# Changing an antibody Fv against a bacterial general stress protein

The target was a bacterial general stress protein with an FMN-binding split barrel domain: MRDAEKTVGNMIDKLKTAFIGSIDSEGFPNMKAMLQPRKREGIKTIYLTTNTSSMRVAQYRENNHACIYFCDTRFFRGVMLRGTMEVLTDPASKEMIWQEGDTMYYPEGVTDPDYCVLKFTAISGRFYSNFKSESFAVE

The starting antibody Fv was: VH: QVQLQQSGPGLVKPSGTLSLTCAVSGASISRDDILSWVRQSPGRGLEWIGGILRSGRTNYSPSLKSRVTMSVDQPKNQFSLHLTSVTAADTAVYYCARRKGRFDYWGQGTLVTVSS VL: DIQLTQSPSSLSVSVGDRVTITCRASQAVGYRGAWYQQKPGKAPKLLLYALSRRQSGVPSRFSGSGSGTDFTLTISSLQPEDFATYYCQHAFGLVFFGGGTKVEIK

The two are predicted to dock like this:
Amino acid sequence: MRDAEKTVGNMIDKLKTAFIGSIDSEGFPNMKAMLQPRKREGIKTIYLTTNTSSMRVAQYRENNHACIYFCDTRFFRGVMLRGTMEVLTDPASKEMIWQEGDTMYYPEGVTDPDYCVLKFTAISGRFYSNFKSESFAVE
Amino acid sequence: QVQLQQSGPGLVKPSGTLSLTCAVSGASISRDDILSWVRQSPGRGLEWIGGILRSGRTNYSPSLKSRVTMSVDQPKNQFSLHLTSVTAADTAVYYCARRKGRFDYWGQGTLVTVSS
Amino acid sequence: DIQLTQSPSSLSVSVGDRVTITCRASQAVGYRGAWYQQKPGKAPKLLLYALSRRQSGVPSRFSGSGSGTDFTLTISSLQPEDFATYYCQHAFGLVFFGGGTKVEIK
């Protein structure tokens, strides 16, 4: 679906905050604000950084069902992508999205044990604009 | 052997600017270095002032950030601290530090006194 | 801002004693806890980072652990050179130190 890929892709690239959803051990949804994703492959795969020690990582390791939400209040638009979250700790993944300045947060560098990669794989999404909404599949 | 040598005046007048420089020898400042300033007042603990990367990207202590500027001089292999509008509360021993992964190096310390 | 509370603030101990110093943070610390040793007239020296990893040259009698908001430094058998002030640290973009624990000879 070309229009969803362009519209959602532009939102991912422009918006400085992403919101990720996870399921806790009691089955309740949890939500956290995240910095802008480090990399995407279309709208199918989205890469973020986080702390290996974080509650989100523990939750995704137990239950990988996830969502990611982008909100553009300037144009009254939002998008939710539904899918799965994988926690990656291998050197190749960590090198792929490492950025200058990360050393301020991970002083052991790219090998810092508290640095990990979240790989989100979208299955479907829902786009919201002007009090209307539309669901779409992600291929 | 990596060493950090501090220089700068030990006496600063109230409302003036505290200026210190840290020279790094034995290795070049690399992009992975976190270059920091930390101070310790008599009878008090350690207080982080800020950190700077070779690129010039900085993080400053929230309580000091309106008065702090740090810089890196790559050709001279040095980094510097400027703290403006000083008062007696800024009297402390000032340390520079360099962290690269698990390597941790500190300067010798400079007592800076703020007095008329 | 993270508040770090060290306890105790001082210890009077003998050579050979087991020493435990605790740092409590106002929020969870992850692997972001570190411990520094400082002797009078000297710069602080990094002992432990990432909660429990020893810096090069630090004796095995120094160990660290932690979870949640609390992390500890343990000296299993105190040596004469271990009398010093110890500071905990949390560093994640910003850096905060505990108030220090002075370890003195009894």

Residues are numbered sequentially along each chain, not by an antibody scheme. All structures and binding effects described here were computed, and none was measured.

The site centered on the target stretch from E100 to E108, where helical T103, M104 and Y105 lay between loops, with N51, S53, P113 and D114 nearby. At the start, heavy-chain I34 and L53 rested against target M104, and light-chain F92 lay against target Y105 and Y106. Backbone hydrogen bonds joined heavy-chain G101 to target P107 and light-chain G93 to target M104.

Step 1. The predicted effect of light-chain Y31L+R32K was a large improvement in target engagement over the starting design. In CDR-L1, leucine covered target S53 and D114 as tyrosine had. Lysine kept arginine's salt bridge to target D114 and hydrogen bond to the Y105 backbone, but gave up N51 and Y106. Target E108 exchanged light-chain R53 for heavy-chain R99 and R102, while heavy-chain I34 lost its packing on target M104 and heavy-chain S55 its hydrogen bond to target E100. The smaller side chains may have fitted this acidic edge more easily, though neither could be credited alone. Both were carried forward.

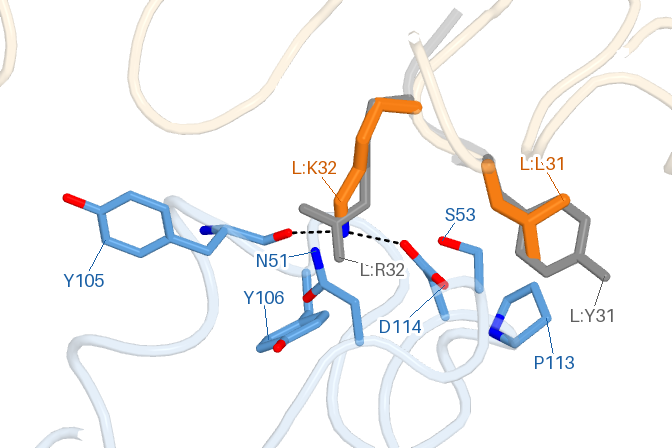
Light-chain Y31L+R32K beside target N51, S53, Y105 and D114, with old side chains gray, new ones orange and target residues blue. Dashes in these pictures mark polar contacts in a single prediction; the text counts only contacts that most of the models share.

Step 2. The thing to know about light-chain R53E+G93W is that it greatly weakened the predicted interaction relative to the best design so far. R53 in CDR-L2 had rested on target P113, and G93 in CDR-L3 had bonded to the target M104 backbone. No reliable bound structure emerged. Charge repulsion near target E108 and crowding by tryptophan were both plausible causes, and the pair was discarded.

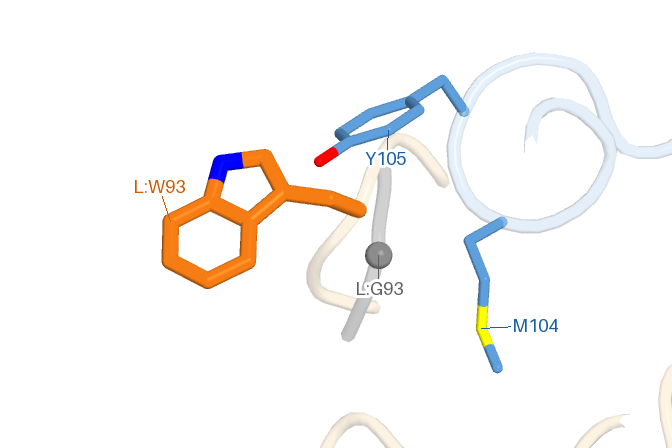
Light-chain G93W beside target M104 and Y105.

Step 3. Heavy-chain R54Y was evaluated next, and the result was a tighter predicted binder than the best design so far. Neither residue at this CDR-H2 position held a lasting contact with the target, so the effect was presumably indirect. Heavy-chain I34 regained target M104, heavy-chain S55 bonded to target E100 again, and target E108 returned from heavy-chain R99 and R102 to light-chain R53. The tyrosine was kept.

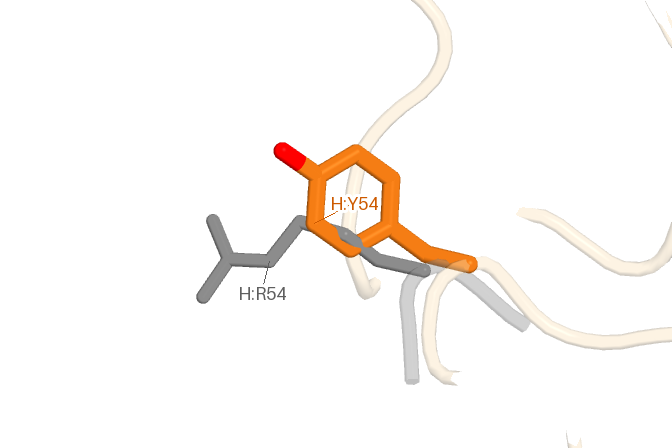
Heavy-chain R54Y, with no target residue near enough to be drawn.

Step 4. Light-chain G93L sharply reduced predicted target engagement. Glycine had just grazed target M104 and Y105, and with leucine the antibody could not be placed reliably. Because this change came alone, it showed that the position itself was sensitive. Glycine needs little room and permits unusual backbone angles, and either property may have helped CDR-L3 approach the target helix. Glycine stayed.

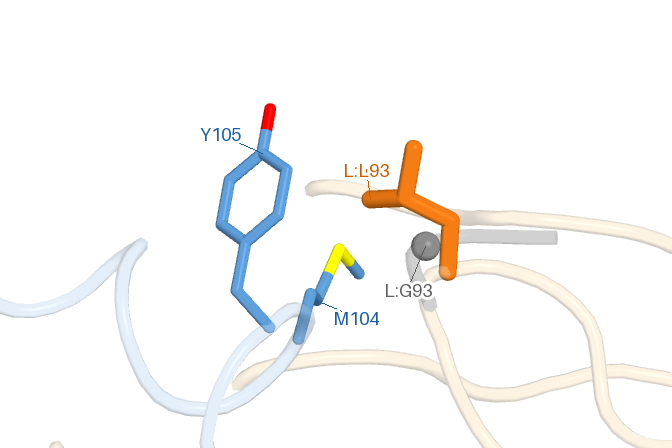
Light-chain G93L beside target M104 and Y105.

Step 5. Heavy-chain I52L left the predicted interaction about where it was. Isoleucine and leucine at this CDR-H2 position both only brushed target M104, so rearranging a similarly sized hydrophobic side chain probably mattered little. The change was not adopted.

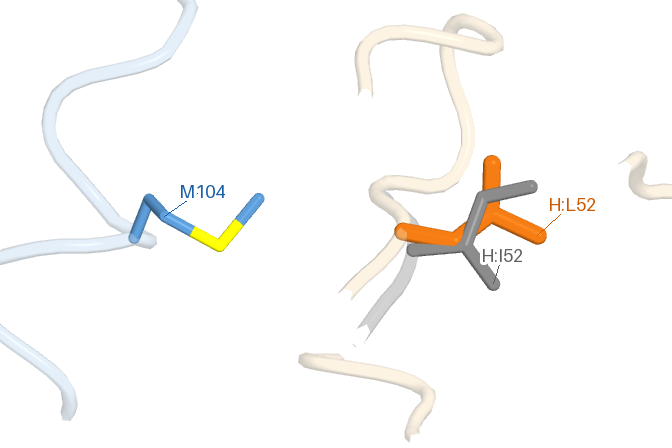
Heavy-chain I52L near target M104.

Step 6. With heavy-chain R99L+G101K, the antibody was predicted to bind far more loosely than the best design so far. Both CDR-H3 residues had engaged target P107, R99 by packing and G101 through a backbone hydrogen bond. The variant gave no trustworthy complex to inspect. Losing the long arginine or adding a side chain at the glycine could have disturbed the loop, and both changes were dropped.

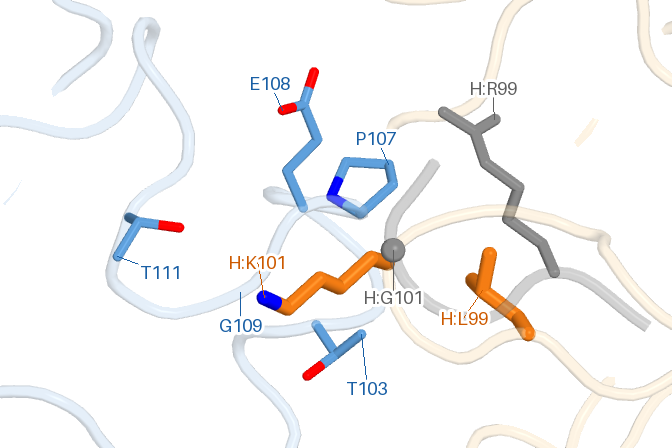
Heavy-chain R99L+G101K near target T103, P107 and E108.

Step 7. The effect of heavy-chain D32L + light-chain R53S was reduced predicted engagement. In CDR-H1, leucine skimmed target T103 just as aspartate had. The short, neutral serine lost arginine's salt bridge to target E108, although heavy-chain R99 formed one instead and light-chain K32 packed against target D114. The lost bridge was a possible cause, but step 1 had improved despite a similar exchange, so the contacts did not settle the matter. Neither change was kept.

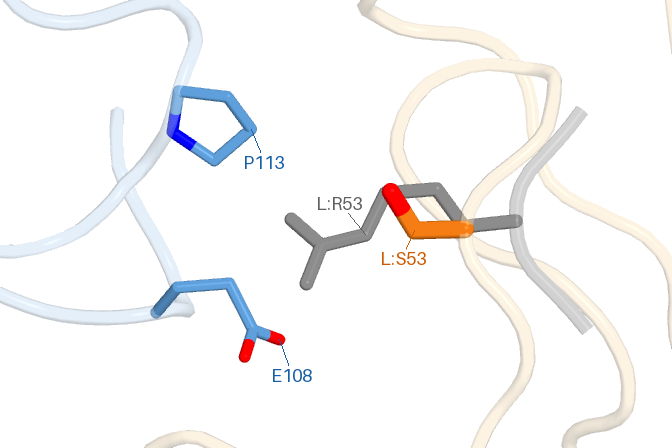
Light-chain R53S near target E108 and P113.

Step 8. The main point about heavy-chain T58S + light-chain G93K is that it greatly weakened the modelled interaction. In CDR-H2, serine remained at the fringe of target M104, like threonine. Lysine made the backbone hydrogen bond to target M104 and lay against Y105, and contacts appeared elsewhere with target E100, E108 and D114. However, heavy-chain I34 came away from target M104, heavy-chain L53 from target T103, and light-chain L31 from target S53. Accommodating lysine may have shifted the antibody at the cost of that packing. The pair was set aside.

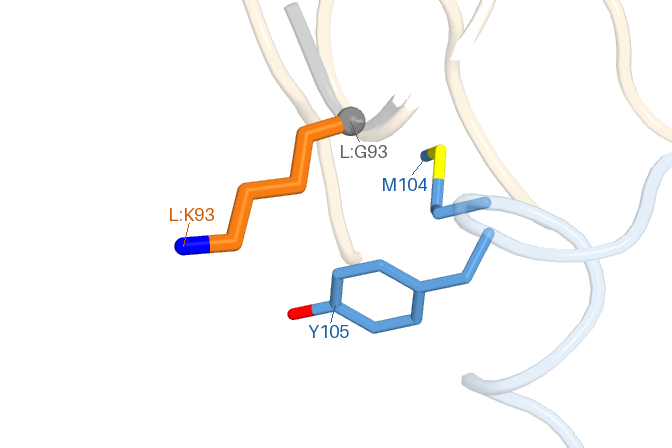
Light-chain G93K beside target M104 and Y105.

Step 9. When heavy-chain D32K+R57I was evaluated, the result was a tighter predicted binder than the best design so far. Lysine stayed peripheral, brushing target P107 as well as T103. In CDR-H2, arginine's glancing contacts with target G101, M104 and Y105 gave way to isoleucine packing against target E100. That packing may have helped, as may replacing a negative charge with a positive one in CDR-H1 near an acidic site. Both changes were carried forward, their contributions unresolved.

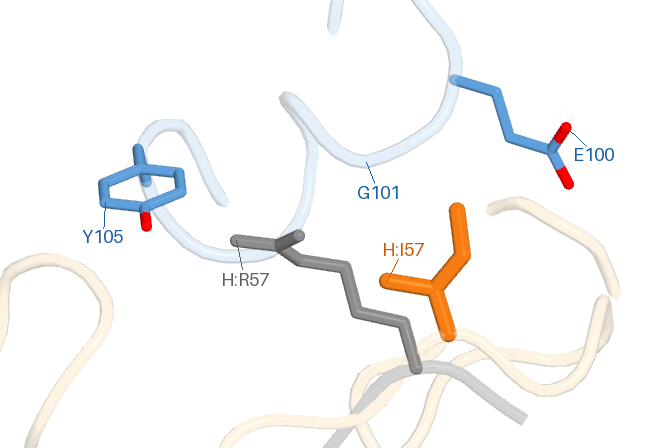
Heavy-chain R57I near target E100, G101 and Y105.

Step 10. Heavy-chain K100H + light-chain F92Y gave predicted engagement comparable to the best design so far. The CDR-H3 position made no stable target contact with either residue. In CDR-L3, tyrosine kept the packing on target N51 and Y105 and added a hydrogen bond to N51, but no longer covered Y106. The backbone bond between heavy-chain G101 and target P107 also disappeared. Gains and losses may have cancelled, and neither change was retained.

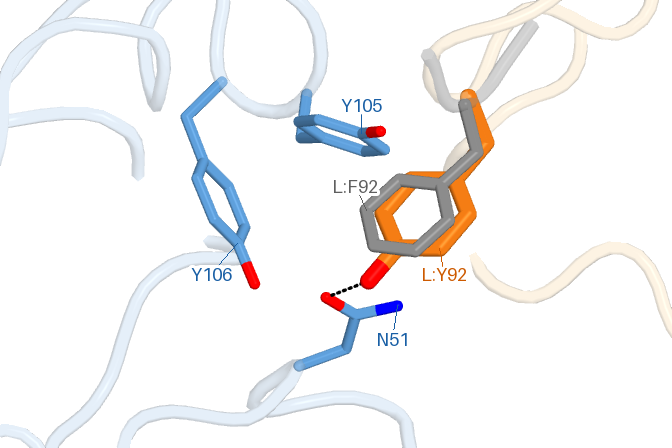
Light-chain F92Y beside target N51, Y105 and Y106.

Step 11. The thing to know about heavy-chain R31N is that it left the predicted interaction essentially alone. Both arginine and asparagine only grazed target T103, which suggested that this CDR-H1 side chain contributed little. Arginine remained.

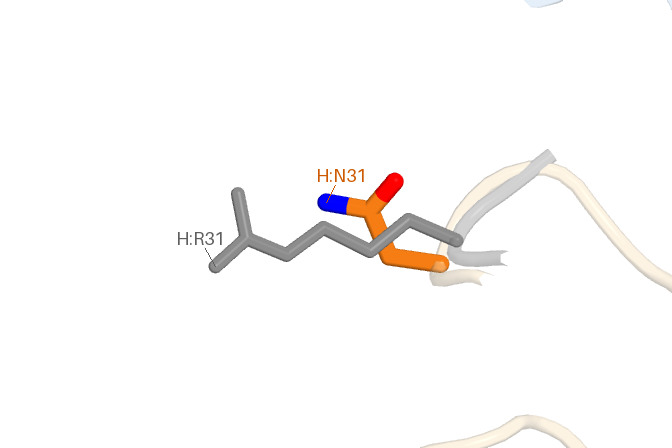
Heavy-chain R31N, with no target residue near enough to be drawn.

Step 12. Light-chain F92L+G93F produced a far looser predicted binder than the best design so far. F92 had covered target N51, Y105 and Y106, while G93 bonded to the target M104 backbone. No dependable binding arrangement was found afterwards. The result matched the other replacements of this glycine, so it could not show whether losing the neighboring ring was also costly. Both changes were discarded.

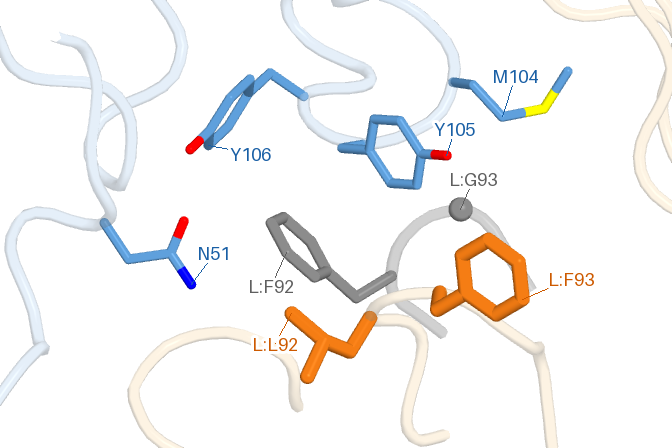
Light-chain F92L+G93F beside target N51, M104, Y105 and Y106.

Step 13. Heavy-chain R31L+S55D reduced predicted engagement relative to the best design so far. Leucine stayed marginal, lightly touching target E100 as well as T103. Serine in CDR-H2 had packed against target E100 and hydrogen-bonded to it, whereas aspartate hardly reached it. Light-chain G93 also lost its backbone bond to target M104. Replacing a hydroxyl donor with a negative charge beside glutamate was the likelier cause, though it was not tested alone. The pair was dropped.

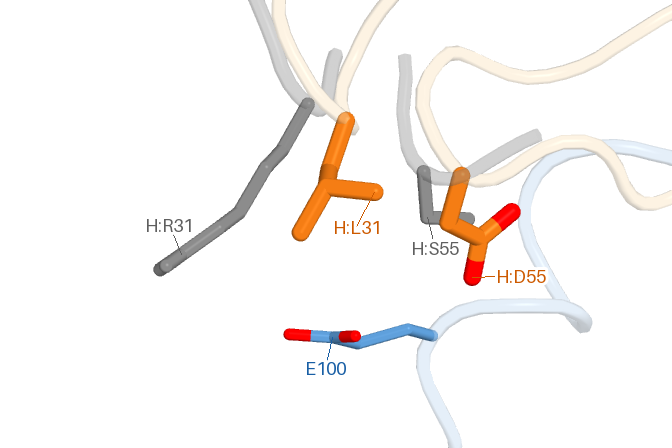
Heavy-chain R31L+S55D near target E100.

Step 14. Heavy-chain I57F+R99Y greatly weakened the computed interaction. I57 had rested on target E100 and R99 on target P107, and the variant yielded no reliable complex. Either ring might have fitted poorly. Step 6 had also removed this arginine and fared very badly, but likewise alongside another change. Neither replacement was kept.

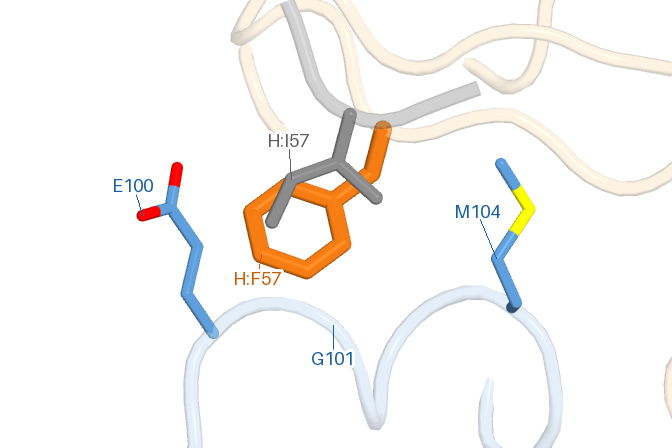
Heavy-chain I57F near target E100, G101 and M104.

The best design overall came from step 9 and carried heavy-chain D32K+R54Y+R57I and light-chain Y31L+R32K. It was predicted to bind far better than the start, with moderate confidence in its modelled interface.

Its sequence was: VH: QVQLQQSGPGLVKPSGTLSLTCAVSGASISRKDILSWVRQSPGRGLEWIGGILYSGITNYSPSLKSRVTMSVDQPKNQFSLHLTSVTAADTAVYYCARRKGRFDYWGQGTLVTVSS VL: DIQLTQSPSSLSVSVGDRVTITCRASQAVGLKGAWYQQKPGKAPKLLLYALSRRQSGVPSRFSGSGSGTDFTLTISSLQPEDFATYYCQHAFGLVFFGGGTKVEIK

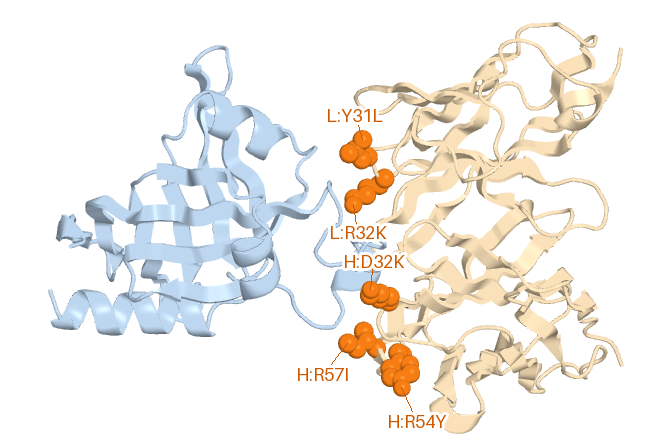
The whole final complex, with the target pale blue, the antibody pale orange and side chains that differ from the start as orange spheres.

The predictions favored hydrophobic packing and close backbone contact along target T103 to P107. Heavy-chain I34 and L53 supplied aliphatic surfaces around target T103 and M104, with heavy-chain N59 also against M104. Light-chain F92 laid an aromatic ring against target N51, Y105 and Y106, and tyrosine appeared tolerable there. Light-chain G93 and heavy-chain G101 provided backbone hydrogen bonds, and heavy-chain R99 rested on target P107.

At the acidic edges, the predictions favored light-chain L31 with a positive K32 beside target D114, and the hydroxyl of heavy-chain S55 with aliphatic I57 beside target E100. Heavy-chain Y54 helped without a steady contact of its own.

The clearest thing to avoid was a large side chain at light-chain position 93. On the less certain evidence of paired changes, the predictions also disfavored replacing heavy-chain R99, heavy-chain G101 or light-chain R53, and placing an acid at heavy-chain position 55.